# Editing a minibinder against a flavin reductase family protein

The target is a flavin reductase family protein from Oricola.

Target sequence: MLREAFLDAMSLTAATVTVVTTDGPAGRAGVTVSAMTPVAADGDSPTILVCINAASRSVQSILENGRFCLNILREDQQAVADAFAGRLPEFSEDKFACAHWLDTPTGSPRLKGALAALDCHVGSAHRQDTHHVIFGSVGTITRGAHGDPLVHCNRAYRTLGGHGAGIARRKAS

Starting binder: SKRLNKIYIAFMRANRGLTLKQTLAKLREEHRRTGIITDEELAAMEERIRHMYADMANLGFDPV

Structure prediction before any mutation:
């Protein structure tokens, strides 16, 4: 009753789709995450948080490695989102085979062509029931080519509407 | 192994849109019926499936 009503209400919200990746002593891992928010831009470094299901294998690697890269996906990177959400069985042995990955200062994999990549160290992390709330201190930010984000809303991938020729005239051609 | 991975991929493609509980039940029934994999391999496939459904849950607030 309350649980279902909550999930239905949350399905109405739009979220940017990300892939959170890590590499280090616990190995290379990654998972698609829509539960991401900026926390603060000021202080010793900017901070973000992500919420990751505790049953995901990747969350333990992220916490053990103490680092992660937040890859903000472009609208044309649905296949990457699907692979890291466990929806493409052919990539289940190595999700990273679905795309091209680049280095970061922490060693956490950065997705080639993402809108942006935020290379982070894990700050605090808290277990809240079924999820870990993980704060990240942002060290390096890489911007990709201009474009629209991949969005998730109404239990489906969405774009930010139909692309107008006017915007394309100023940006693409 | 490569063989087990191919079996896993074929099974998951044939059984899309199921809940975790339904998927595991289907896998156990296939194992009983065919016996193509060992009990140890069945346990490994079940663990792999559980982790996959956990990954699905991070996109949105409800798996699938």
């Amino acid at each position: 009753m309350l649980r279902e009503a909550f999930l239905d209400a949350m399905s109405l919200t739009a979220a940017t789709v990300t892939v959170v990746t890590t590499d280090g002593p616990a190995g290379r891992a990654g998972v698609t995450v829509s539960a991401m928010t900026p926390v603060a831009a000021d202080g010793d470094s900017p901070t973000i948080l992500v919420c990751i299901n505790a049953a995901s294998r990747s969350v333990q690697s992220i916490l053990e490695n103490g680092r992660f890269c937040l890859n903000i996906l472009r609208e044309d990177q649905q296949a990457v989102a699907d692979a890291f959400a466990g929806r493409l069985p052919e990539f289940s042995e190595d999700k990273f085979a679905c795309a091209h990955w680049l280095d970061t200062p922490t060693g956490s994999p950065r997705l080639k062509g993402a809108l942006a990549a935020l290379d982070c160290h894990v700050g605090s992390a808290h277990r809240q029931d079924t999820h870990h709330v993980i704060f990240g201190s942002v060290g390096t930010i890489t911007r990709g080519a201009h474009g629209d984000p991949l969005v998730h809303c109404n239990r489906a991938y969405r774009t930010l509407g139909g692309h107008g020729a006017g915007i394309a005239r100023r940006k693409a051609s | 192994s490569k063989r087990l991975n191919k079996i896993y991929i074929a099974f998951m493609r044939a059984n899309r849109g199921l809940t975790l509980k339904q998927t595991l039940a289907k896998l156990r029934e296939e194992h009983r019926r065919t016996g193509i994999i060992t009990d140890e391999e069945l346990a490994a496939m079940e663990e792999r499936i559980r982790h996959m459904y956990a990954d699905m849950a991070n996109l949105g607030f409800d798996p699938v």

All structures and changes in binding described here are computed predictions, not measurements.

## Trial 1: Arg48Lys, His51Asp

The starting binder is the first template, the design being edited. In its helix 3, Arg48 hydrogen-bonds to target Ser92, and His51 to target Ala55 and Arg57. The predicted effect of Arg48Lys and His51Asp on binding is positive, and this variant becomes the template.

Lys48 forms a salt bridge with target Glu93, while Asp51 hydrogen-bonds to the backbone of target Arg57. Better charge matching probably helps, though neither edit can be credited alone.

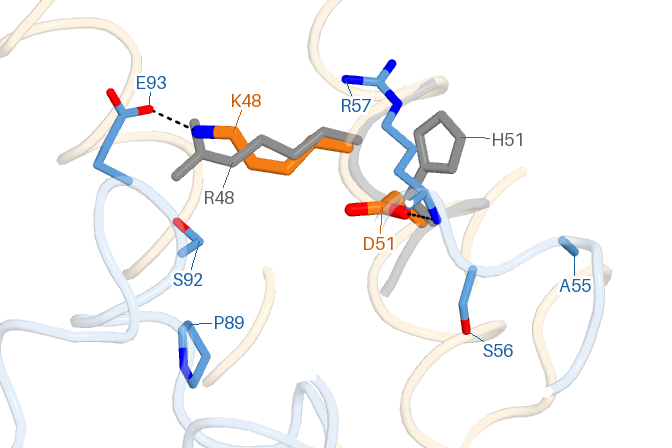
Arg48Lys and His51Asp near target Arg57, Ser92 and Glu93, with old side chains gray, new ones orange and target residues blue. Only one of the repeated predictions is pictured each time, with dashes for its possible hydrogen bonds; the description keeps to bonds found in a majority of the models.

## Trial 2: Met12Arg, Lys48Arg, Ala54Gln

Binder Met12, in helix 1, touches target Pro89. Lys48 pairs with target Glu93, and the Ala54 backbone hydrogen-bonds to target Ser56. Relative to the template, the variant is predicted to bind far worse.

Arg12 and Arg48 keep those contacts, but binder Gln54 and Asn58 lose their bonds to target Ser56. Crowding at position 54 is one possible cause.

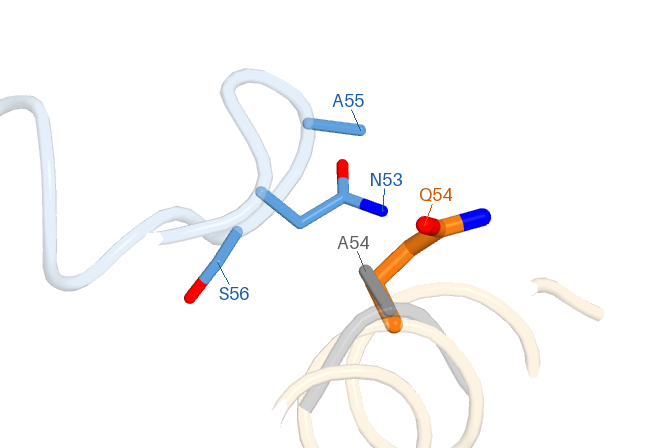
Ala54Gln near target Asn53, Ala55 and Ser56.

## Trial 3: Asn5Tyr

Binder Asn5, in helix 1, hydrogen-bonds to target Ser92 and touches target Glu93. Asn5Tyr yields a binder expected to be looser than the template.

Tyr5 bonds to the backbone of target Glu90 instead of Ser92. Its bulky ring may fit this loop poorly.

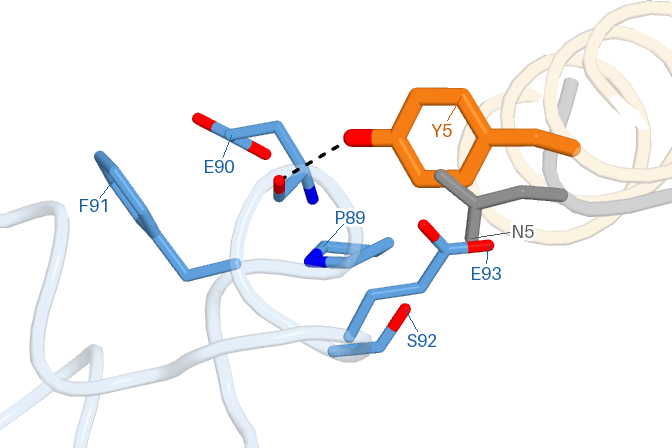
Asn5Tyr beside target Glu90, Ser92 and Glu93.

## Trial 4: Asn5Tyr, Glu47Leu, Lys48Ala

Asn5Tyr now accompanies edits to binder Glu47 and Lys48, which form salt bridges with target Arg57 and Glu93, respectively. Judged against the template, the variant's modelled hold is much looser.

Neither Leu47 nor Ala48 stays in contact with the target. Losing these charge pairs probably compounds the tyrosine's cost.

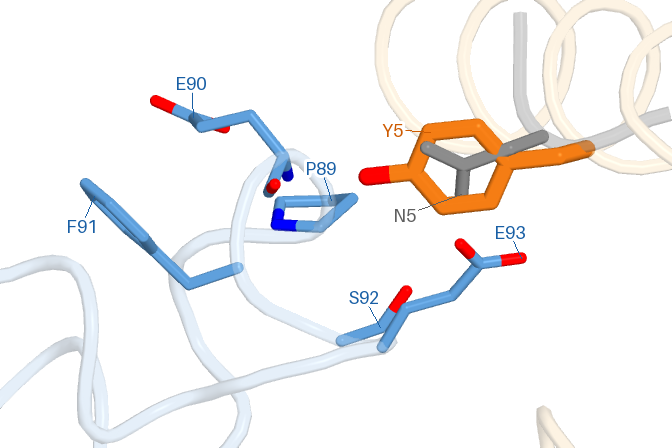
Asn5Tyr along the target loop from Pro89 to Glu93.

## Trial 5: Met52Thr

The binder is altered by Met52Thr, where helix 3 rests against target Gly86. Its predicted grip stays about as it was, and the template keeps methionine.

Thr52 still meets target Gly86, suggesting that this contact needs no long side chain.

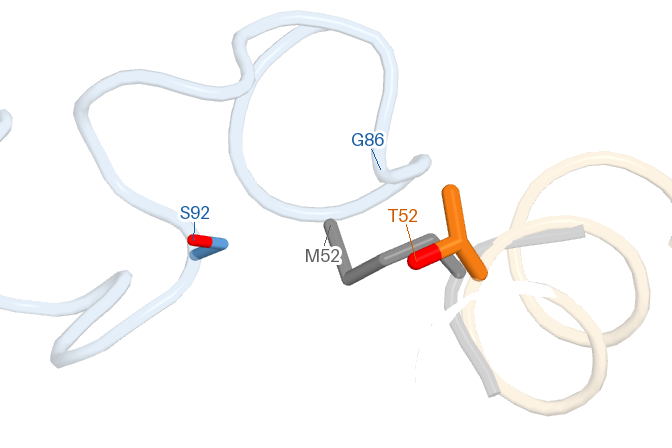
Met52Thr near target Gly86 and Ser92.

## Trial 6: Ile9Met, Glu47Asn, Asp51Glu

Binder Ile9 lies against target Pro89 and Glu90, while binder Glu47 and Asp51 engage target Arg57. The computed effect of these edits on binding is strongly negative.

Glu51 pairs with target Arg57, but Asn47 disengages. Binder Met12 loses target Pro89, and binder Arg13 loses its salt bridge to target Glu90, so a poorly seated helix 1 may contribute.

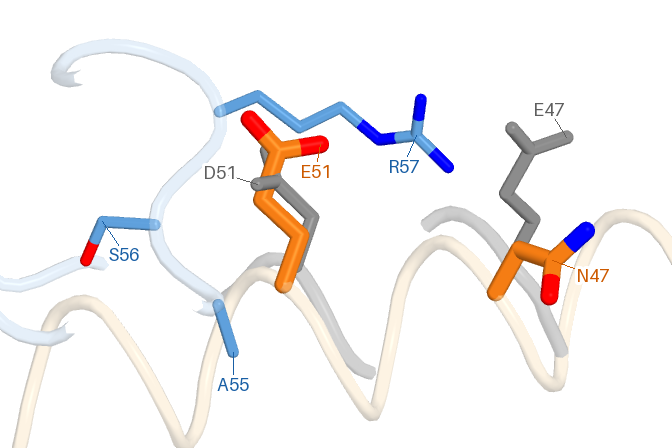
Asp51Glu and Glu47Asn around target Arg57.

## Trial 7: Glu47Lys, Leu59Ala, Phe61Asp

Binder Glu47 pairs with target Arg57. In the binder's terminal loop, Leu59 nestles among target Val17, Thr32, His152 and Tyr157, and Phe61 touches target Met10. This variant is expected to bind far worse than the template.

Ala59 leaves the leucine's partners for target Ala85, Asp61 only grazes the target, and Lys47 brings positive charge near target Arg57. Lost hydrophobic packing and repulsion are both plausible causes.

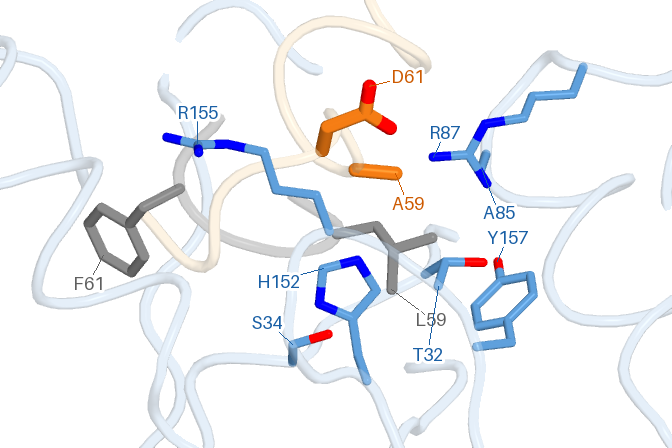
Leu59Ala and Phe61Asp near target Ala85, His152, Arg155 and Tyr157.

## Trial 8: Asn58Met

Binder Asn58 ends helix 3, touching target Val31 and Ile52 and hydrogen-bonding to target Ser34, Asn53 and Ser56. With Asn58Met, the binder is predicted to be much looser than the template.

The model cannot place it reliably, so its contacts are unknown. Methionine lacks asparagine's amide, whose hydrogen bonds probably anchor the helix end.

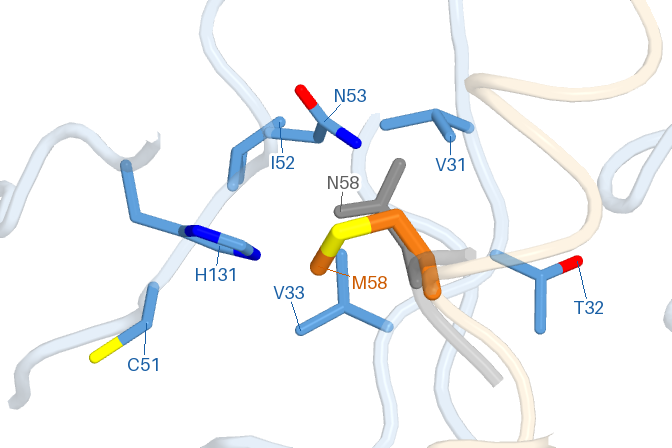
Asn58Met with target Val31, Ile52 and Asn53.

## Trial 9: Ala54Gln, Leu59Tyr

Binder Ala54 sits against target Ala55 and Ser56, and Leu59 occupies the pocket by target Val17. Against the template, the variant's computed hold is far looser.

No dependable binding arrangement emerges. Both edits add bulk and may overfill their sites, but their effects cannot be separated.

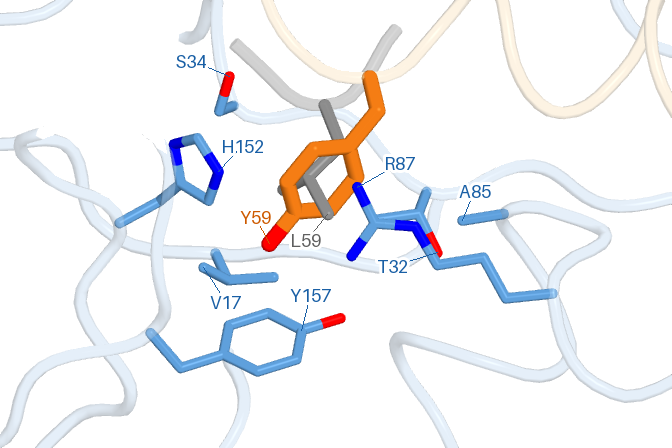
Leu59Tyr with target Val17, Thr32, His152 and Tyr157.

## Trial 10: Asp51Ser

Asp51Ser removes a binder charge beside target Arg57. The predicted grip is essentially unchanged, and the template retains aspartate.

Ser51 still touches and hydrogen-bonds to that arginine, so a short polar side chain appears sufficient.

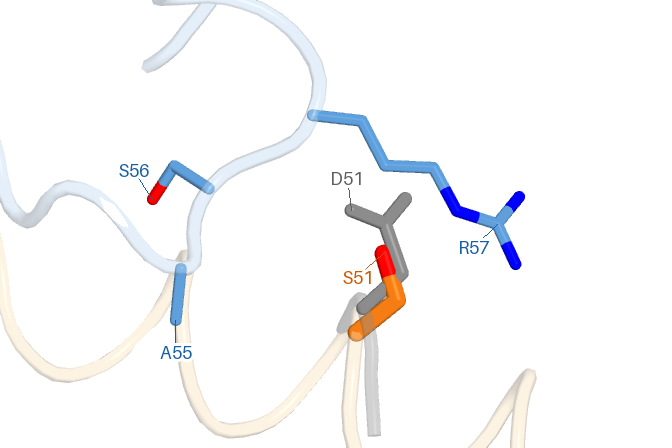
Asp51Ser beside target Ala55, Ser56 and Arg57.

## Trial 11: Met52Ala

Binder Met52, facing target Gly86, is trimmed to alanine. The modelled effect on binding is positive, and Met52Ala joins the template.

Ala52 keeps the contact, and binder Lys48 gains a hydrogen bond to target Ser92. That bond also appears with the neutral Met52Thr, so contacts alone do not explain the gain. Alanine's small size and preference for helices may matter.

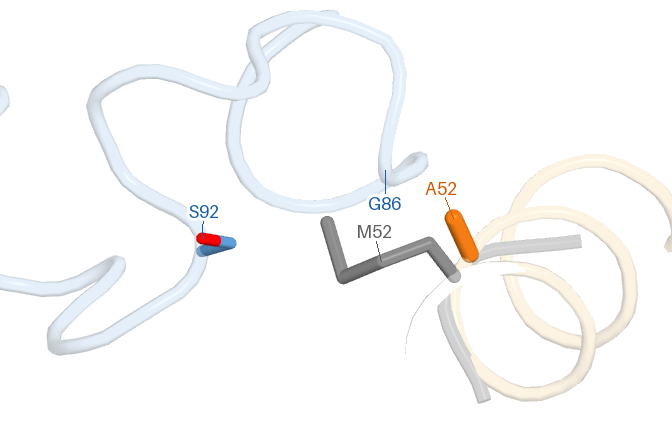
Met52Ala near target Gly86 and Ser92.

## Trial 12: Tyr8Met, Arg13Glu

In binder helix 1, Tyr8 touches target Pro89 and Ser92, and Arg13 pairs with target Glu90. Relative to the template, predicted binding is far worse.

Met8 only brushes the loop, while Glu13 faces target Glu90 with a like charge. Repulsion and the missing ring may both contribute.

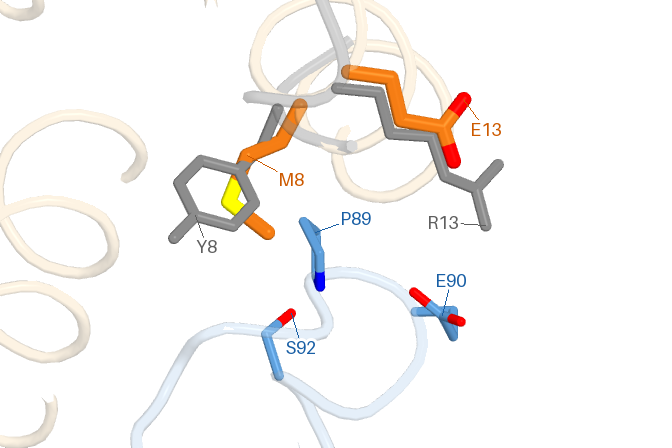
Tyr8Met and Arg13Glu near target Pro89, Glu90 and Ser92.

## Trial 13: Glu47Leu, Phe61Tyr, Asp62Gln

Binder Glu47 and Asp62 pair with target Arg57 and Arg155, respectively, and Phe61 touches target Met10 and His131. The edited binder is computed to be about as tight as the template, which stays unchanged.

The salt bridges disappear, but Tyr61 lies against target Leu7, Met10 and Ser11, and the binder loop hydrogen-bonds to target Arg155. Gains may offset losses, or these bridges may contribute little.

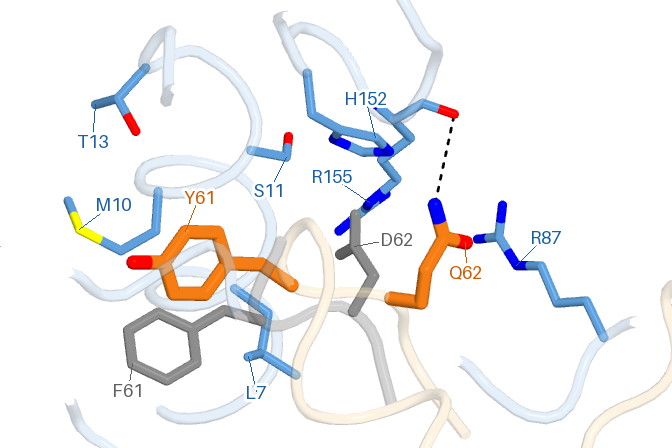
Phe61Tyr and Asp62Gln near target Leu7, Met10 and Arg155.

## Trial 14: Asn5Glu, Tyr8Phe, Pro63Asp

Binder Asn5 bonds to target Ser92, Tyr8 touches target Pro89 and Ser92, and Pro63 rests on target Leu7. Judged against the template, the variant's predicted hold is firmer, and all three edits carry forward.

Asp63 forms a salt bridge with target Arg3, Phe8 stays on target Pro89, and Glu5 makes little contact. The new bridge is a plausible source of the gain, although no variant isolates it.

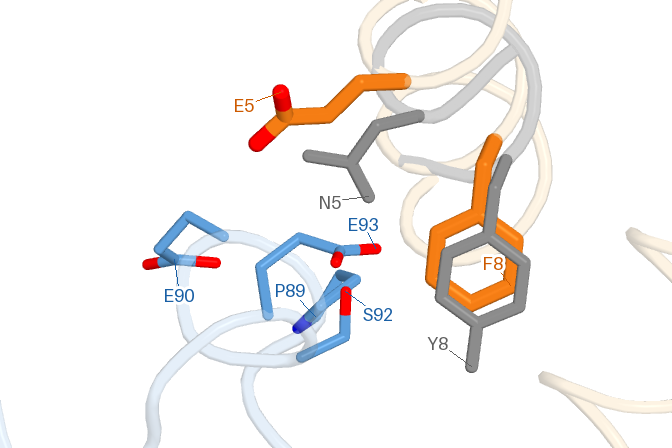
Tyr8Phe and Asn5Glu beside target Pro89, Glu90, Ser92 and Glu93.

## Trial 15: Asp51Glu, Met56Val

Binder Asp51 now pairs with target Arg57, while Met56, also in helix 3, lies against target Arg87. Asp51Glu and Met56Val greatly loosen the modelled grip.

Glu51 preserves the salt bridge. Val56 keeps a backbone bond to target Ala85 but no longer reaches target Arg87. Short, branched valine may suit this helical site poorly, though glutamate's extra length could also cost.

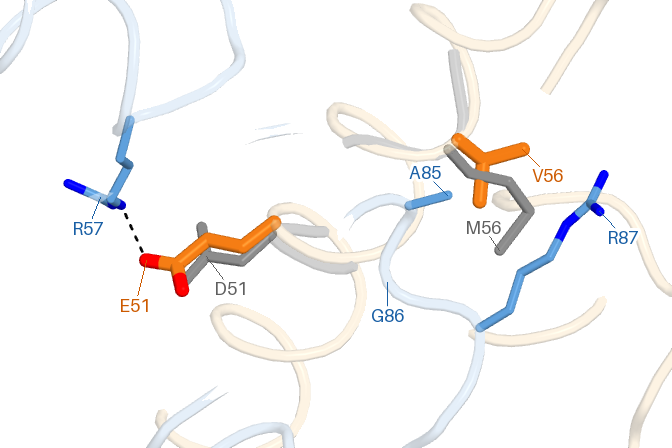
Met56Val and Asp51Glu near target Arg57, Ala85 and Arg87.

## Trial 16: Ala52Asn, Leu59Gln, Asp63Trp

Binder Ala52 touches target Gly86, Leu59 fills its pocket, and Asp63 pairs with target Arg3. The expected effect of replacing them is sharply negative for binding.

Asn52 keeps its contact, and Trp63 gives up the salt bridge. Gln59 hydrogen-bonds to target Tyr157 but loses target Val17 and Ala85. A polar amide in this largely hydrophobic pocket may be part of the penalty.

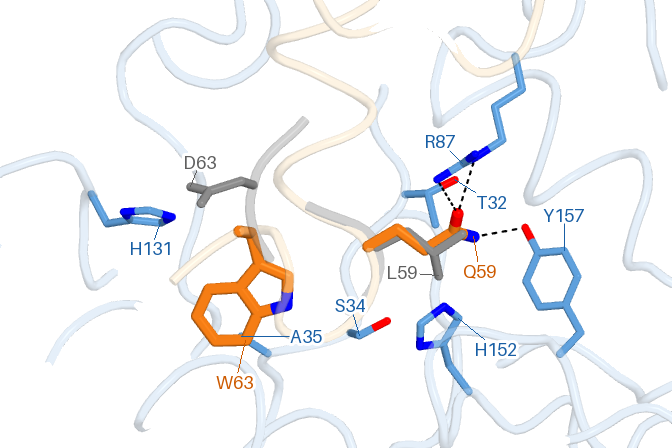
Leu59Gln and Asp63Trp near target Ala35, His131, His152 and Tyr157.

## Trial 17: Ala54Ser

Binder Ala54 touches target Ala55 and bonds through its backbone to target Ser56. Relative to the template, Ala54Ser is predicted to bind worse.

Ser54 loses that bond, as glutamine does in trial 2. Even an added hydroxyl may disturb the close fit.

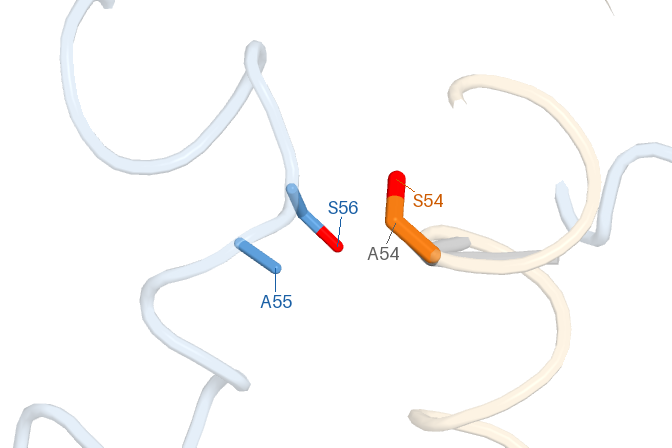
Ala54Ser beside target Ala55 and Ser56.

## What this target wants from a binder

The best design comes from trial 14 and carries Asn5Glu, Tyr8Phe, Arg48Lys, His51Asp, Met52Ala and Pro63Asp. It is predicted to bind far better than the start, with a confidently modelled interface.

Final binder: SKRLEKIFIAFMRANRGLTLKQTLAKLREEHRRTGIITDEELAAMEEKIRDAYADMANLGFDDV

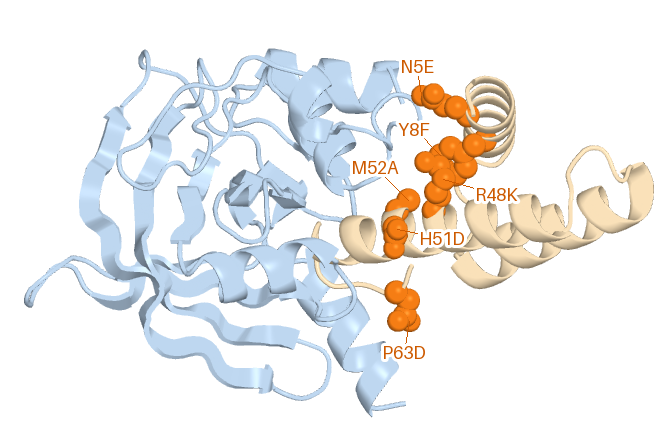
The final complex, with the target pale blue, the binder pale orange and side chains that differ from the start as orange spheres.

Binder helix 3 and the following loop carry most of the interface. There, the predictions favor Asn58 for hydrogen bonding, Leu59 for the hydrophobic pocket, and alanine at 52 and 54. Short polar residues suit 51, and the evidence for Met56 and an aromatic at 61 comes only from combined edits. Binder Asp55 pairs with target Lys95 but is never varied.

Around this core, the favored designs cover target Pro89 with hydrophobic residues at binder positions 8, 9 and 12. They also match charges: binder Arg13 and Lys48 with target Glu90 and Glu93, and binder Asp63 with target Arg3.

The predictions argue against tyrosine at binder position 5, enlarging 54 and methionine at 58. With less certainty about individual edits, they also disfavor replacing Leu59, glutamate at 51, and placing like charges beside target Arg57 or Glu90.